User: The target, a zinc-binding protein from Acetobacterium, ends in a valine in the sequence shown. How does this 84-residue minibinder sit against that valine and its surroundings?

Target: MILDKIGIISCSGEECLGGTISRLAVRKMMEELKPGMVSTLCLPLFIAGDGGEREFAEKYPTIAVDGCSKCCAKRAIEKYSNKVAGSVDVAEIIGAEIALEKPLSTRNLTTEHMEYVKKTADKTCEIFDEILAKSV

Starting binder: GKLYERVKVSEENIKEDIKKVYEVVKKRYKDRPLFPKFKRKTKELLDKKNSLMAANILVVMIRKYLGKGKAEQDKDGYIDVYDN

Predicted structure:
């Protein structure tokens, strides 16, 4: 059966750059790279025990886009719902020390920050396309 | 590859536009070994209700069954099908 829904959960952390990068990358997925195809799930609601978010991740392939090596989104999905269909760790893309830097104002992102967002979104997009290719 | 045909999968005419893409692919690629699989999967796609999802799936299918350089999609739902 051909997939028509793929979930993404990003990092909810506001205390490190990697969290901000993960959320901006998923926003880019929603608005530019895969418009109409991405279902974002709320990590705090998922952890609090909402049946709807957990049922979605059980039923549909779901990608974790984590801001650092703690992999909170991946761990939450696998603890409560299903094995992740894909896993992105911003710290592996931009470096662990950089991912743990203090968060940046999203109003004044630099070119370097936008390259981090692009790299993360491109990696997520590759995984998304691999998942979709398996269903066809 | 040279652009052969450009087709939009619109929200208003999803089923008909999917069939247009199929006919374009059939015209150029019906002799490919995996074309029968493309044909079968296209039938499964006809009940989709999201035009952008359908267009993305079509591009993935064309790349998988017919070749990596054979299709591209833009953000407006247009599919470019390439000739060899």
């Amino acid at each position: 059966m051909i997939l028509d829904k793929i979930g993404i959960i990003s990092c909810s952390g506001e205390e490190c750059l990697g969290g901000t990068i993960s959320r901006l990358a998923v926003r880019k997925m929603m608005e530019e790279l895969k418009p109409g195809m991405v279902s974002t799930l709320c990590l705090p609601l998922f952890i609090a025990g909402d049946g709807g978010e957990r049922e979605f991740a059980e039923k549909y392939p779901t990608i974790a886009v984590d801001g650092c090596s703690k992999c909170c989104a991946k761990r939450a999905i696998e603890k409560y719902s299903n094995k992740v269909a894909g896993s992105v760790d911003v710290a592996e893309i931009i470096g662990a020390e950089i991912a743990l830097e203090k968060p940046l104002s999203t109003r004044n992102l630099t070119t370097e920050h936008m390259e981090y967002v692009k790299k993360t979104a491109d990696k997520t997009c590759e995984i998304f396309d691999e998942i979709l290719a398996k269903s066809v | 590859g040279k652009l052969y045909e450009r087709v939009k999968v619109s929200e208003e005419n999803i089923k008909e536009d999917i069939k247009k893409v199929y006919e374009v692919v059939k015209k150029r690629y019906k002799d490919r070994p995996l074309f029968p699989k493309f044909k079968r999967k296209t039938k499964e796609l006809l009940d989709k209700k999201n035009s952008l999802m359908a267009a993305n799936i079509l591009v993935v299918m064309i790349r998988k069954y017919l070749g990596k350089g054979k299709a591209e999609q833009d953000k407006d739902g247009y599919i470019d099908v390439y000739d060899n």

Model: The structures here are modeled, and all binding outcomes are predictions drawn from them, not measurements. That valine, target V136, meets binder K41 from helix 2 and M61, K64 and Y65 from helix 3. Helix 3 also covers target L132, A133, P35 and M37, while helix 2 rests against target I2. Each step makes substitutions in the parent sequence, meaning the best binder so far.

User: Could M61→L cost the binder some of its grip on the target?

Model: Yes, the predicted grip loosens, so M61 stays. This helix 3 methionine lies against target V136. Leucine is shorter and branched and may fit less well, but the variant cannot be placed reliably enough to tell.

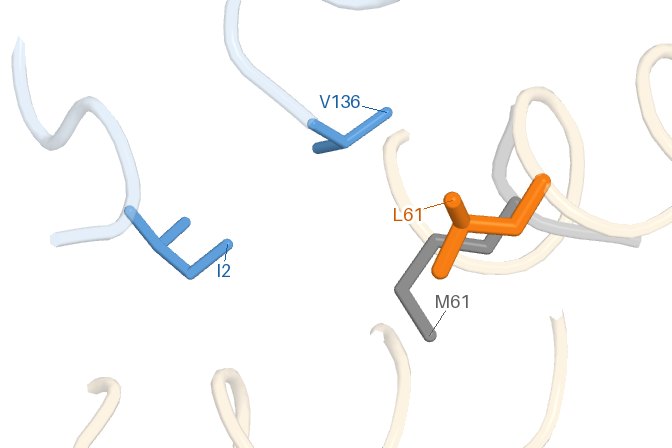
M61→L near target I2 and V136, with the old side chain gray, the new one orange and target residues blue. In every panel, a dashed line is a polar contact in that particular model; the description keeps to bonds found in a majority of the models.

User: How would you describe the impact of N50→D on binding?

Model: Negligible, the prediction suggests, and the parent sequence keeps N50. Asparagine and aspartate both only graze target G36 from this binder loop, so the added charge seems to find no partner.

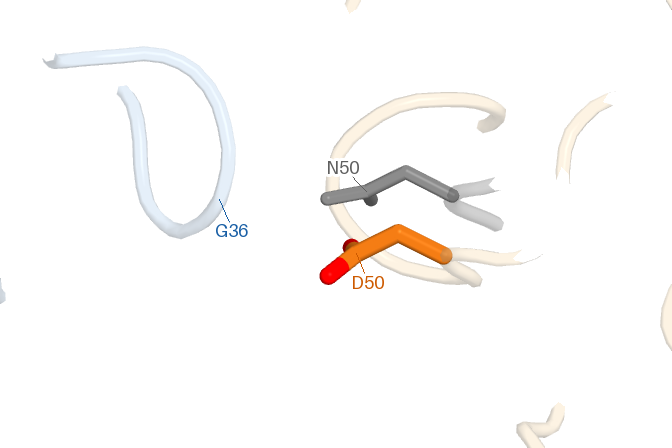
N50→D beside target G36.

User: Does M61→V with K64→Q sacrifice binding strength?

Model: Yes, predicted strength falls, and neither is kept. Binder M61 touches target V136, and K64 hydrogen-bonds to the backbone of target A133 and V136. Both replacements are shorter and might not reach, though the variant's placement is uncertain and their effects cannot be separated.

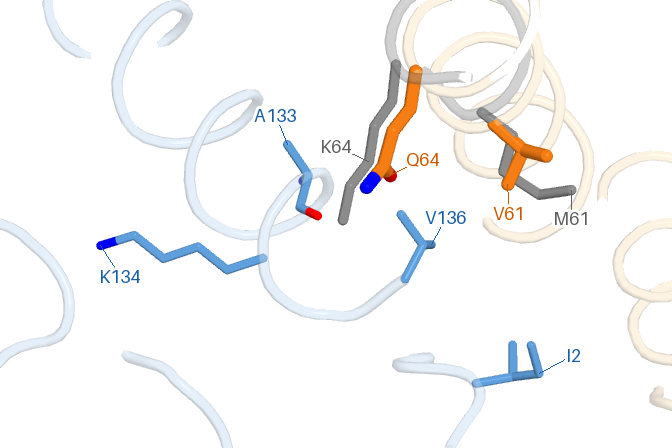
M61→V and K64→Q with target I2, A133, K134 and V136.

User: Would E44→Y with N56→V tighten or loosen the grip?

Model: Loosen it, by prediction, so both are dropped. In the parent sequence, E44 on helix 2 leans on target I2, and N56 on helix 3 meets target M37. The variant has no dependable modeled arrangement, and this step alone cannot assign the loss to either substitution.

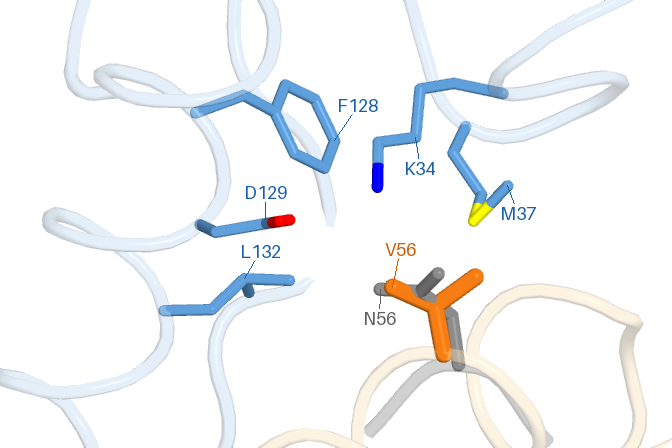
N56→V among target K34, M37, D129 and L132.

User: Is this binder improved by K41→L with M61→Y?

Model: It appears not; predicted binding worsens greatly, and the parent sequence stands. Binder K41 and M61 reach target V136 from different helices. A rigid tyrosine ring may crowd that spot, but there is no trustworthy geometry to check, and leucine could contribute too.

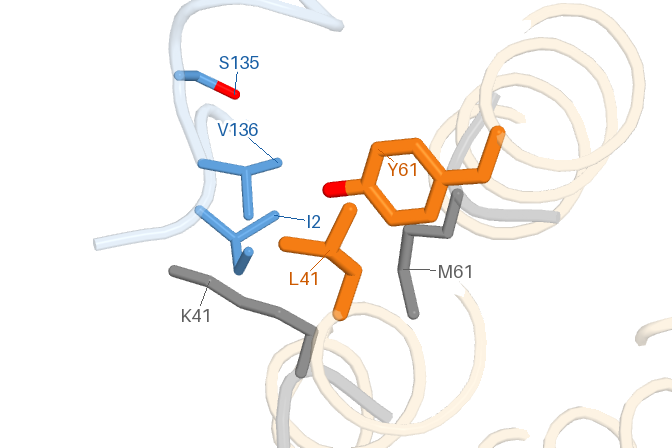
K41→L and M61→Y around target I2, S135 and V136.

User: Should N56→V alone be considered a downgrade from the parent sequence?

Model: Yes, a predicted downgrade, so N56 remains. Its neighbor, target M37, is hydrophobic, yet valine hurts even without the substitution at binder position 44. The new contacts are unclear. Valine's branching suits helices poorly, and the position may also favor a polar group.

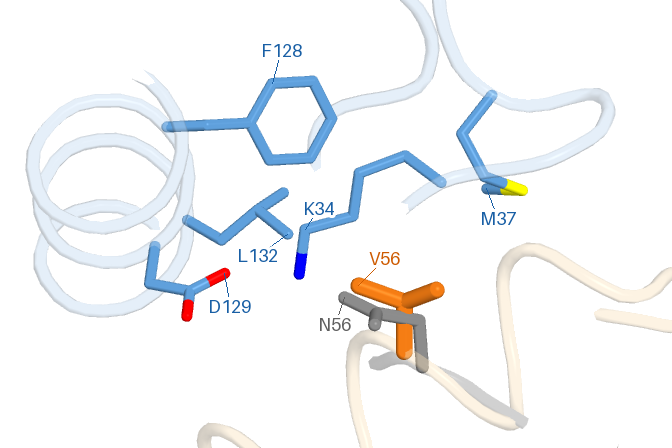
N56→V with target K34, M37, F128, D129 and L132.

User: Could K49→P with V60→I cost the binder some grip?

Model: No, the predicted grip tightens, and both enter the parent sequence. On helix 3, I60 keeps valine's contacts with target L132 and A133 and also reaches D129. Binder M53 now touches target K34 and P35, while binder N56 trades its contact with target M37 for a hydrogen bond to K34.

Neither residue at binder position 49 engages the target consistently, though proline may stiffen that loop. Isoleucine's extra carbon plausibly improves the fit, but the gain belongs to the pair.

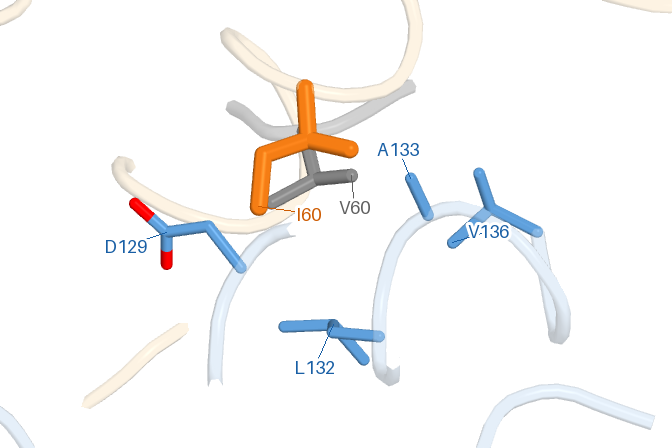
V60→I beside target D129, L132, A133 and V136.

User: What is the impact of I60→Y on binding?

Model: Strongly negative, by prediction, so I60 stays. Isoleucine sits against the target helix at D129, L132 and A133. The tyrosine variant finds no convincing placement, perhaps because its ring is too large for the space between the helices.

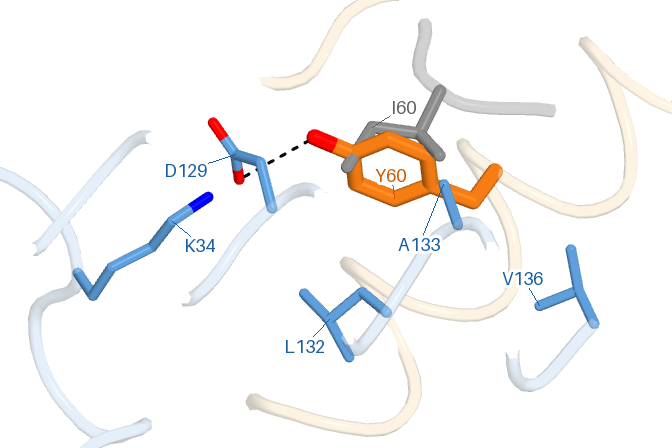
I60→Y with target K34, D129, L132 and A133.

User: Does K48→S sacrifice binding strength?

Model: No, computed strength improves, and S48 is carried forward. This loop lysine forms a salt bridge with target D4 in the starting design, but hardly reaches it in the current parent sequence. Serine lies against target I2 instead.

Binder M53 also shifts from target K34 and P35 to D4, K5 and L132, while binder L52 eases off target P35. Trimming an underused lysine may let the neighboring residues settle better.

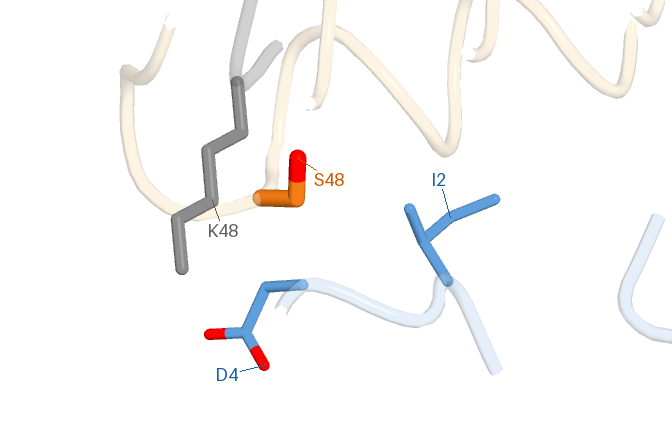
K48→S near target I2 and D4.

User: Would S48→W tighten or loosen the grip?

Model: Loosen it, according to the prediction, so serine remains. Tryptophan extends the contact from target I2 to L3 and D4, but binder M53 loses target K5. Bulk in this loop may disturb the neighboring fit, so touching more of the target need not help.

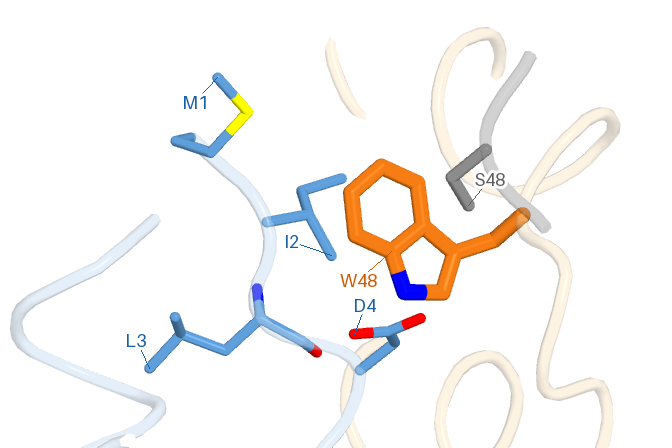
S48→W alongside target M1, I2, L3 and D4.

User: Is the binder improved by M61→Y alone?

Model: It appears not; predicted binding is far worse, and M61 is retained against target V136. Tyrosine is therefore harmful even with binder K41 intact. Its position cannot be modeled with confidence, but together with the leucine result, this suggests that the spot suits a flexible, unbranched side chain.

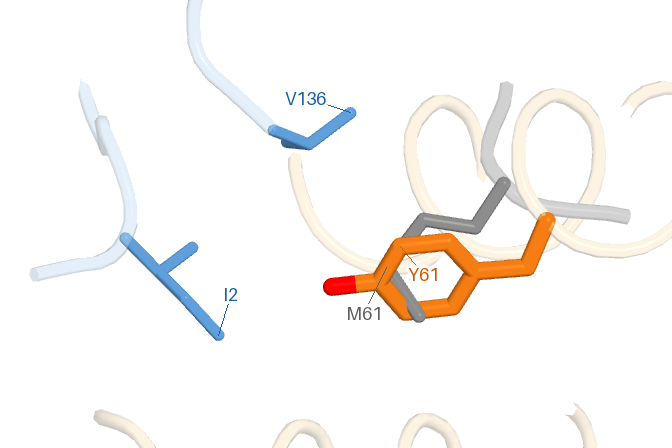
M61→Y near target I2 and V136.

User: Should L52→F with N56→H count as a downgrade?

Model: No, a predicted upgrade, and both join the parent sequence. On helix 3, L52 only skims target P35, G36 and M37, whereas F52 rests against P35 and G36. Aromatic rings often pair well with proline. Like asparagine in the parent sequence, H56 hydrogen-bonds to target K34 and touches M37, but it also bonds to target D129, probably because its ring can both accept and donate.

In the binder loop, P49 now meets target D4, and N50 bonds to the backbone of target D4 and G36. Binder S48 leaves target I2, and binder R63 loses a salt bridge with target D129. Neither substitution can take sole credit.

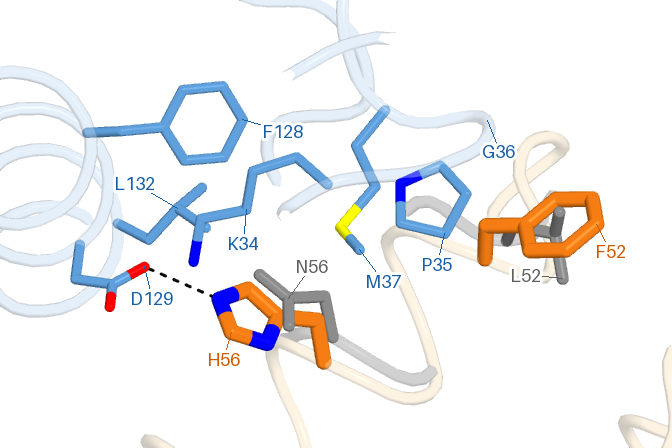
L52→F and N56→H with target K34, P35, G36, M37 and D129.

User: Could F52→W with M53→F cost some grip?

Model: Yes, the predicted grip loosens sharply, and neither is kept. Binder W52 gives up target P35 and G36 and merely brushes M37. Binder F53 keeps methionine's partners, target D4, K5, M37, F128 and L132, and adds L3 and I6. However, binder P49 loses target D4, and N50 loses its bond to target G36. The larger rings may push the binder loop out of place.

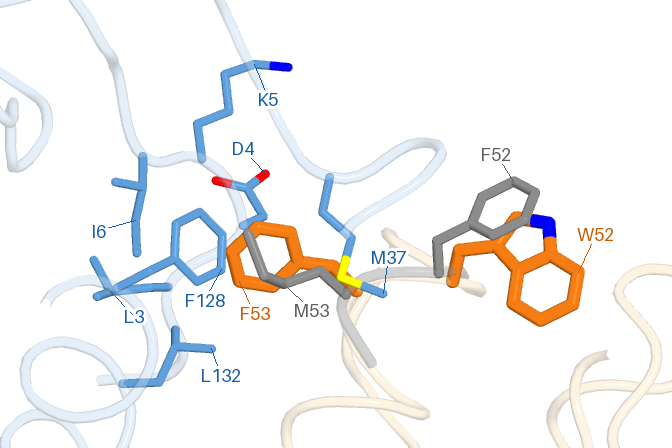
F52→W and M53→F among target L3, D4, K5, I6, M37 and F128.

User: How would you describe the impact of F52→L with H56→A?

Model: Very negative, the prediction indicates, so the parent sequence is unchanged. Leucine makes only glancing contact with target P35, G36 and M37, and alanine cannot form histidine's hydrogen bonds to target K34 and D129. Binder K41 also loses target V136, and I60 loses target D129. Both the missing ring contact and the missing bonds could matter.

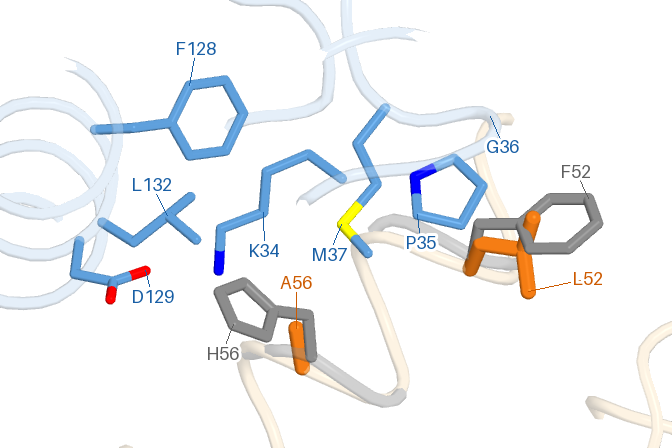
F52→L and H56→A near target K34, P35, G36, M37 and D129.

User: Does L45→Y with K64→Y sacrifice binding strength?

Model: Yes, a great deal of predicted strength, and both are discarded. Binder L45 on helix 2 scarcely meets target I2, while K64 bonds to the backbone of target A133 and V136. Losing those bonds is a plausible cause, but the variant's geometry is unresolved, and either tyrosine could be responsible.

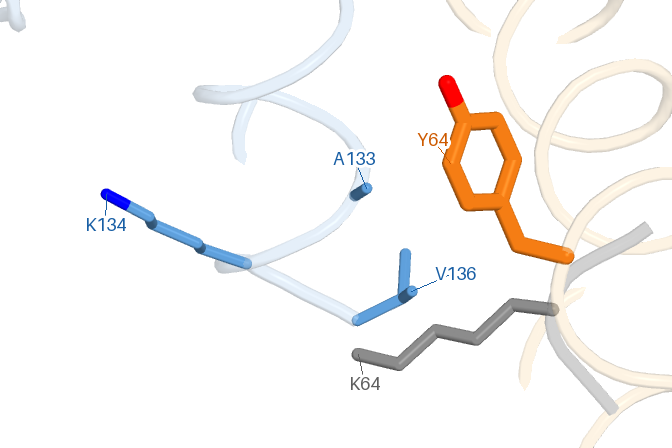
K64→Y beside target A133, K134 and V136.

User: Would I57→Y tighten or loosen the grip?

Model: Loosen it greatly, as modeled, so I57 stays. From helix 3, isoleucine touches target L132. Tyrosine adds target I2, L3 and V136, with hydrogen bonds to the L3 backbone and S135. Meanwhile, binder E44 loses target I2, and N50 loses its bond to target D4. The contacts alone do not explain so large a drop, though the ring may act as a wedge.

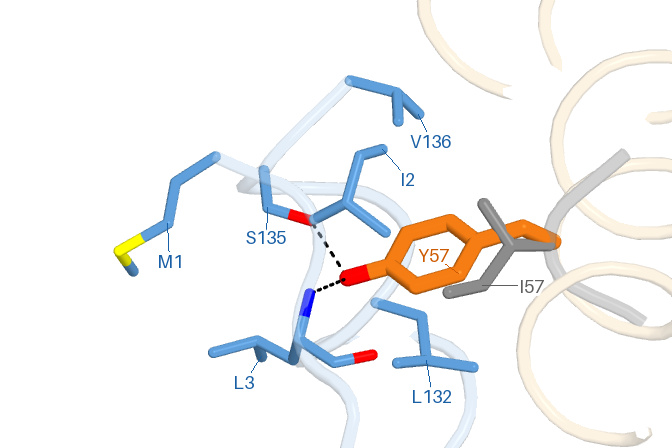
I57→Y among target I2, L3, L132, S135 and V136.

User: Is this binder improved by K64→F?

Model: It appears not; expected binding becomes much worse, and lysine is retained. Phenylalanine touches target V136 but cannot hydrogen-bond to the backbone there or at A133. Farther off, binder N50, F52 and M53 lose target G36, P35 and K5, respectively. Lysine's positive tip probably suits the exposed carbonyls where the target helix ends.

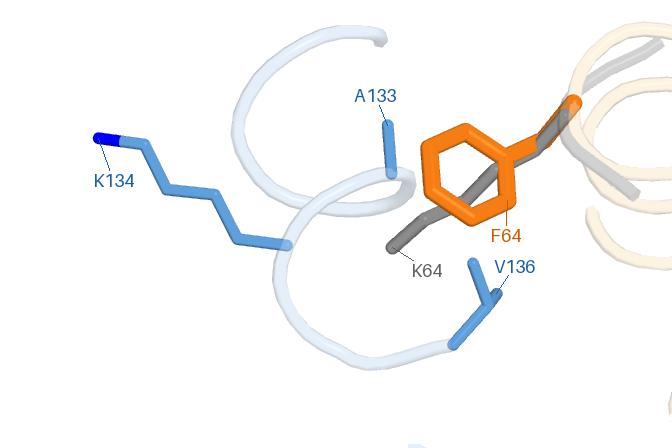
K64→F with target A133, K134 and V136.

User: Should N50→I with M53→Y be considered a downgrade?

Model: Yes, a large predicted downgrade, and neither is adopted. Isoleucine loses asparagine's bonds to the backbone of target D4 and G36 and finds no lasting contact. Tyrosine keeps methionine's partners and bonds to the backbone of target I6 and M37, yet binder E44, P49 and I57 lose target I2, D4 and L132, respectively. A released loop, crowding by the ring, or both may be responsible.

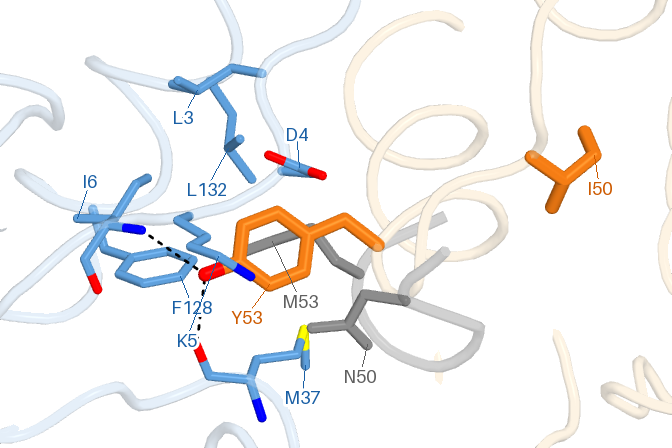
N50→I and M53→Y near target D4, K5, I6, M37 and F128.

User: Which design is best overall?

Model: The one carrying K48→S, K49→P, L52→F, N56→H and V60→I, which is predicted to bind far better than the start.

Its sequence: GKLYERVKVSEENIKEDIKKVYEVVKKRYKDRPLFPKFKRKTKELLDSPNSFMAAHILVIMIRKYLGKGKAEQDKDGYIDVYDN

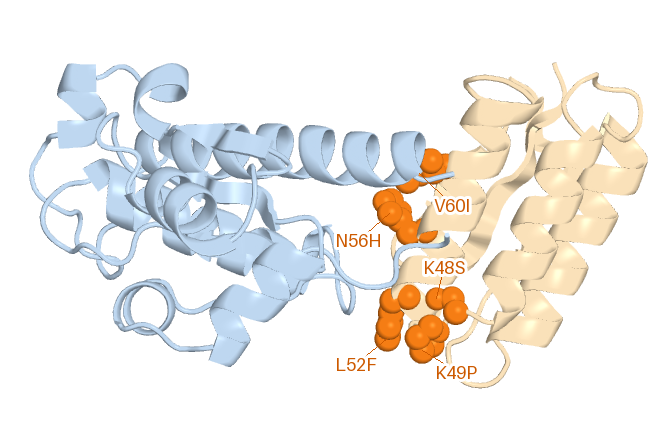
The whole final complex, with the target pale blue, the binder pale orange and side chains that differ from the start as orange spheres.

User: What does this target want from a binder?

Model: The predictions favor a helix with medium-sized hydrophobic side chains along its center: M53 among target D4, K5, M37, F128 and L132, I57 and I60 against target L132, and flexible M61 against target V136. Binder K41 and Y65 also flank that valine, and E44 rests on target I2.

Around that center, they favor well-placed hydrogen bonds: K64 to the backbone of target A133 and V136, H56 to target K34 and D129, and N50 to the backbone of target D4 and G36. They also favor phenylalanine at binder position 52 over target P35 and G36, and a loop with small S48 followed by P49. The support for F52 with H56, and for P49 with I60, comes only in pairs.

The predictions argue against tyrosine at binder positions 57, 60 and 61, phenylalanine at 64, tryptophan at 48, valine at 56 and leucine at 61. Aromatic rings at 53 also fare badly, though only alongside other substitutions. Across this site, they favor a close fit that preserves the hydrogen bonds over added bulk.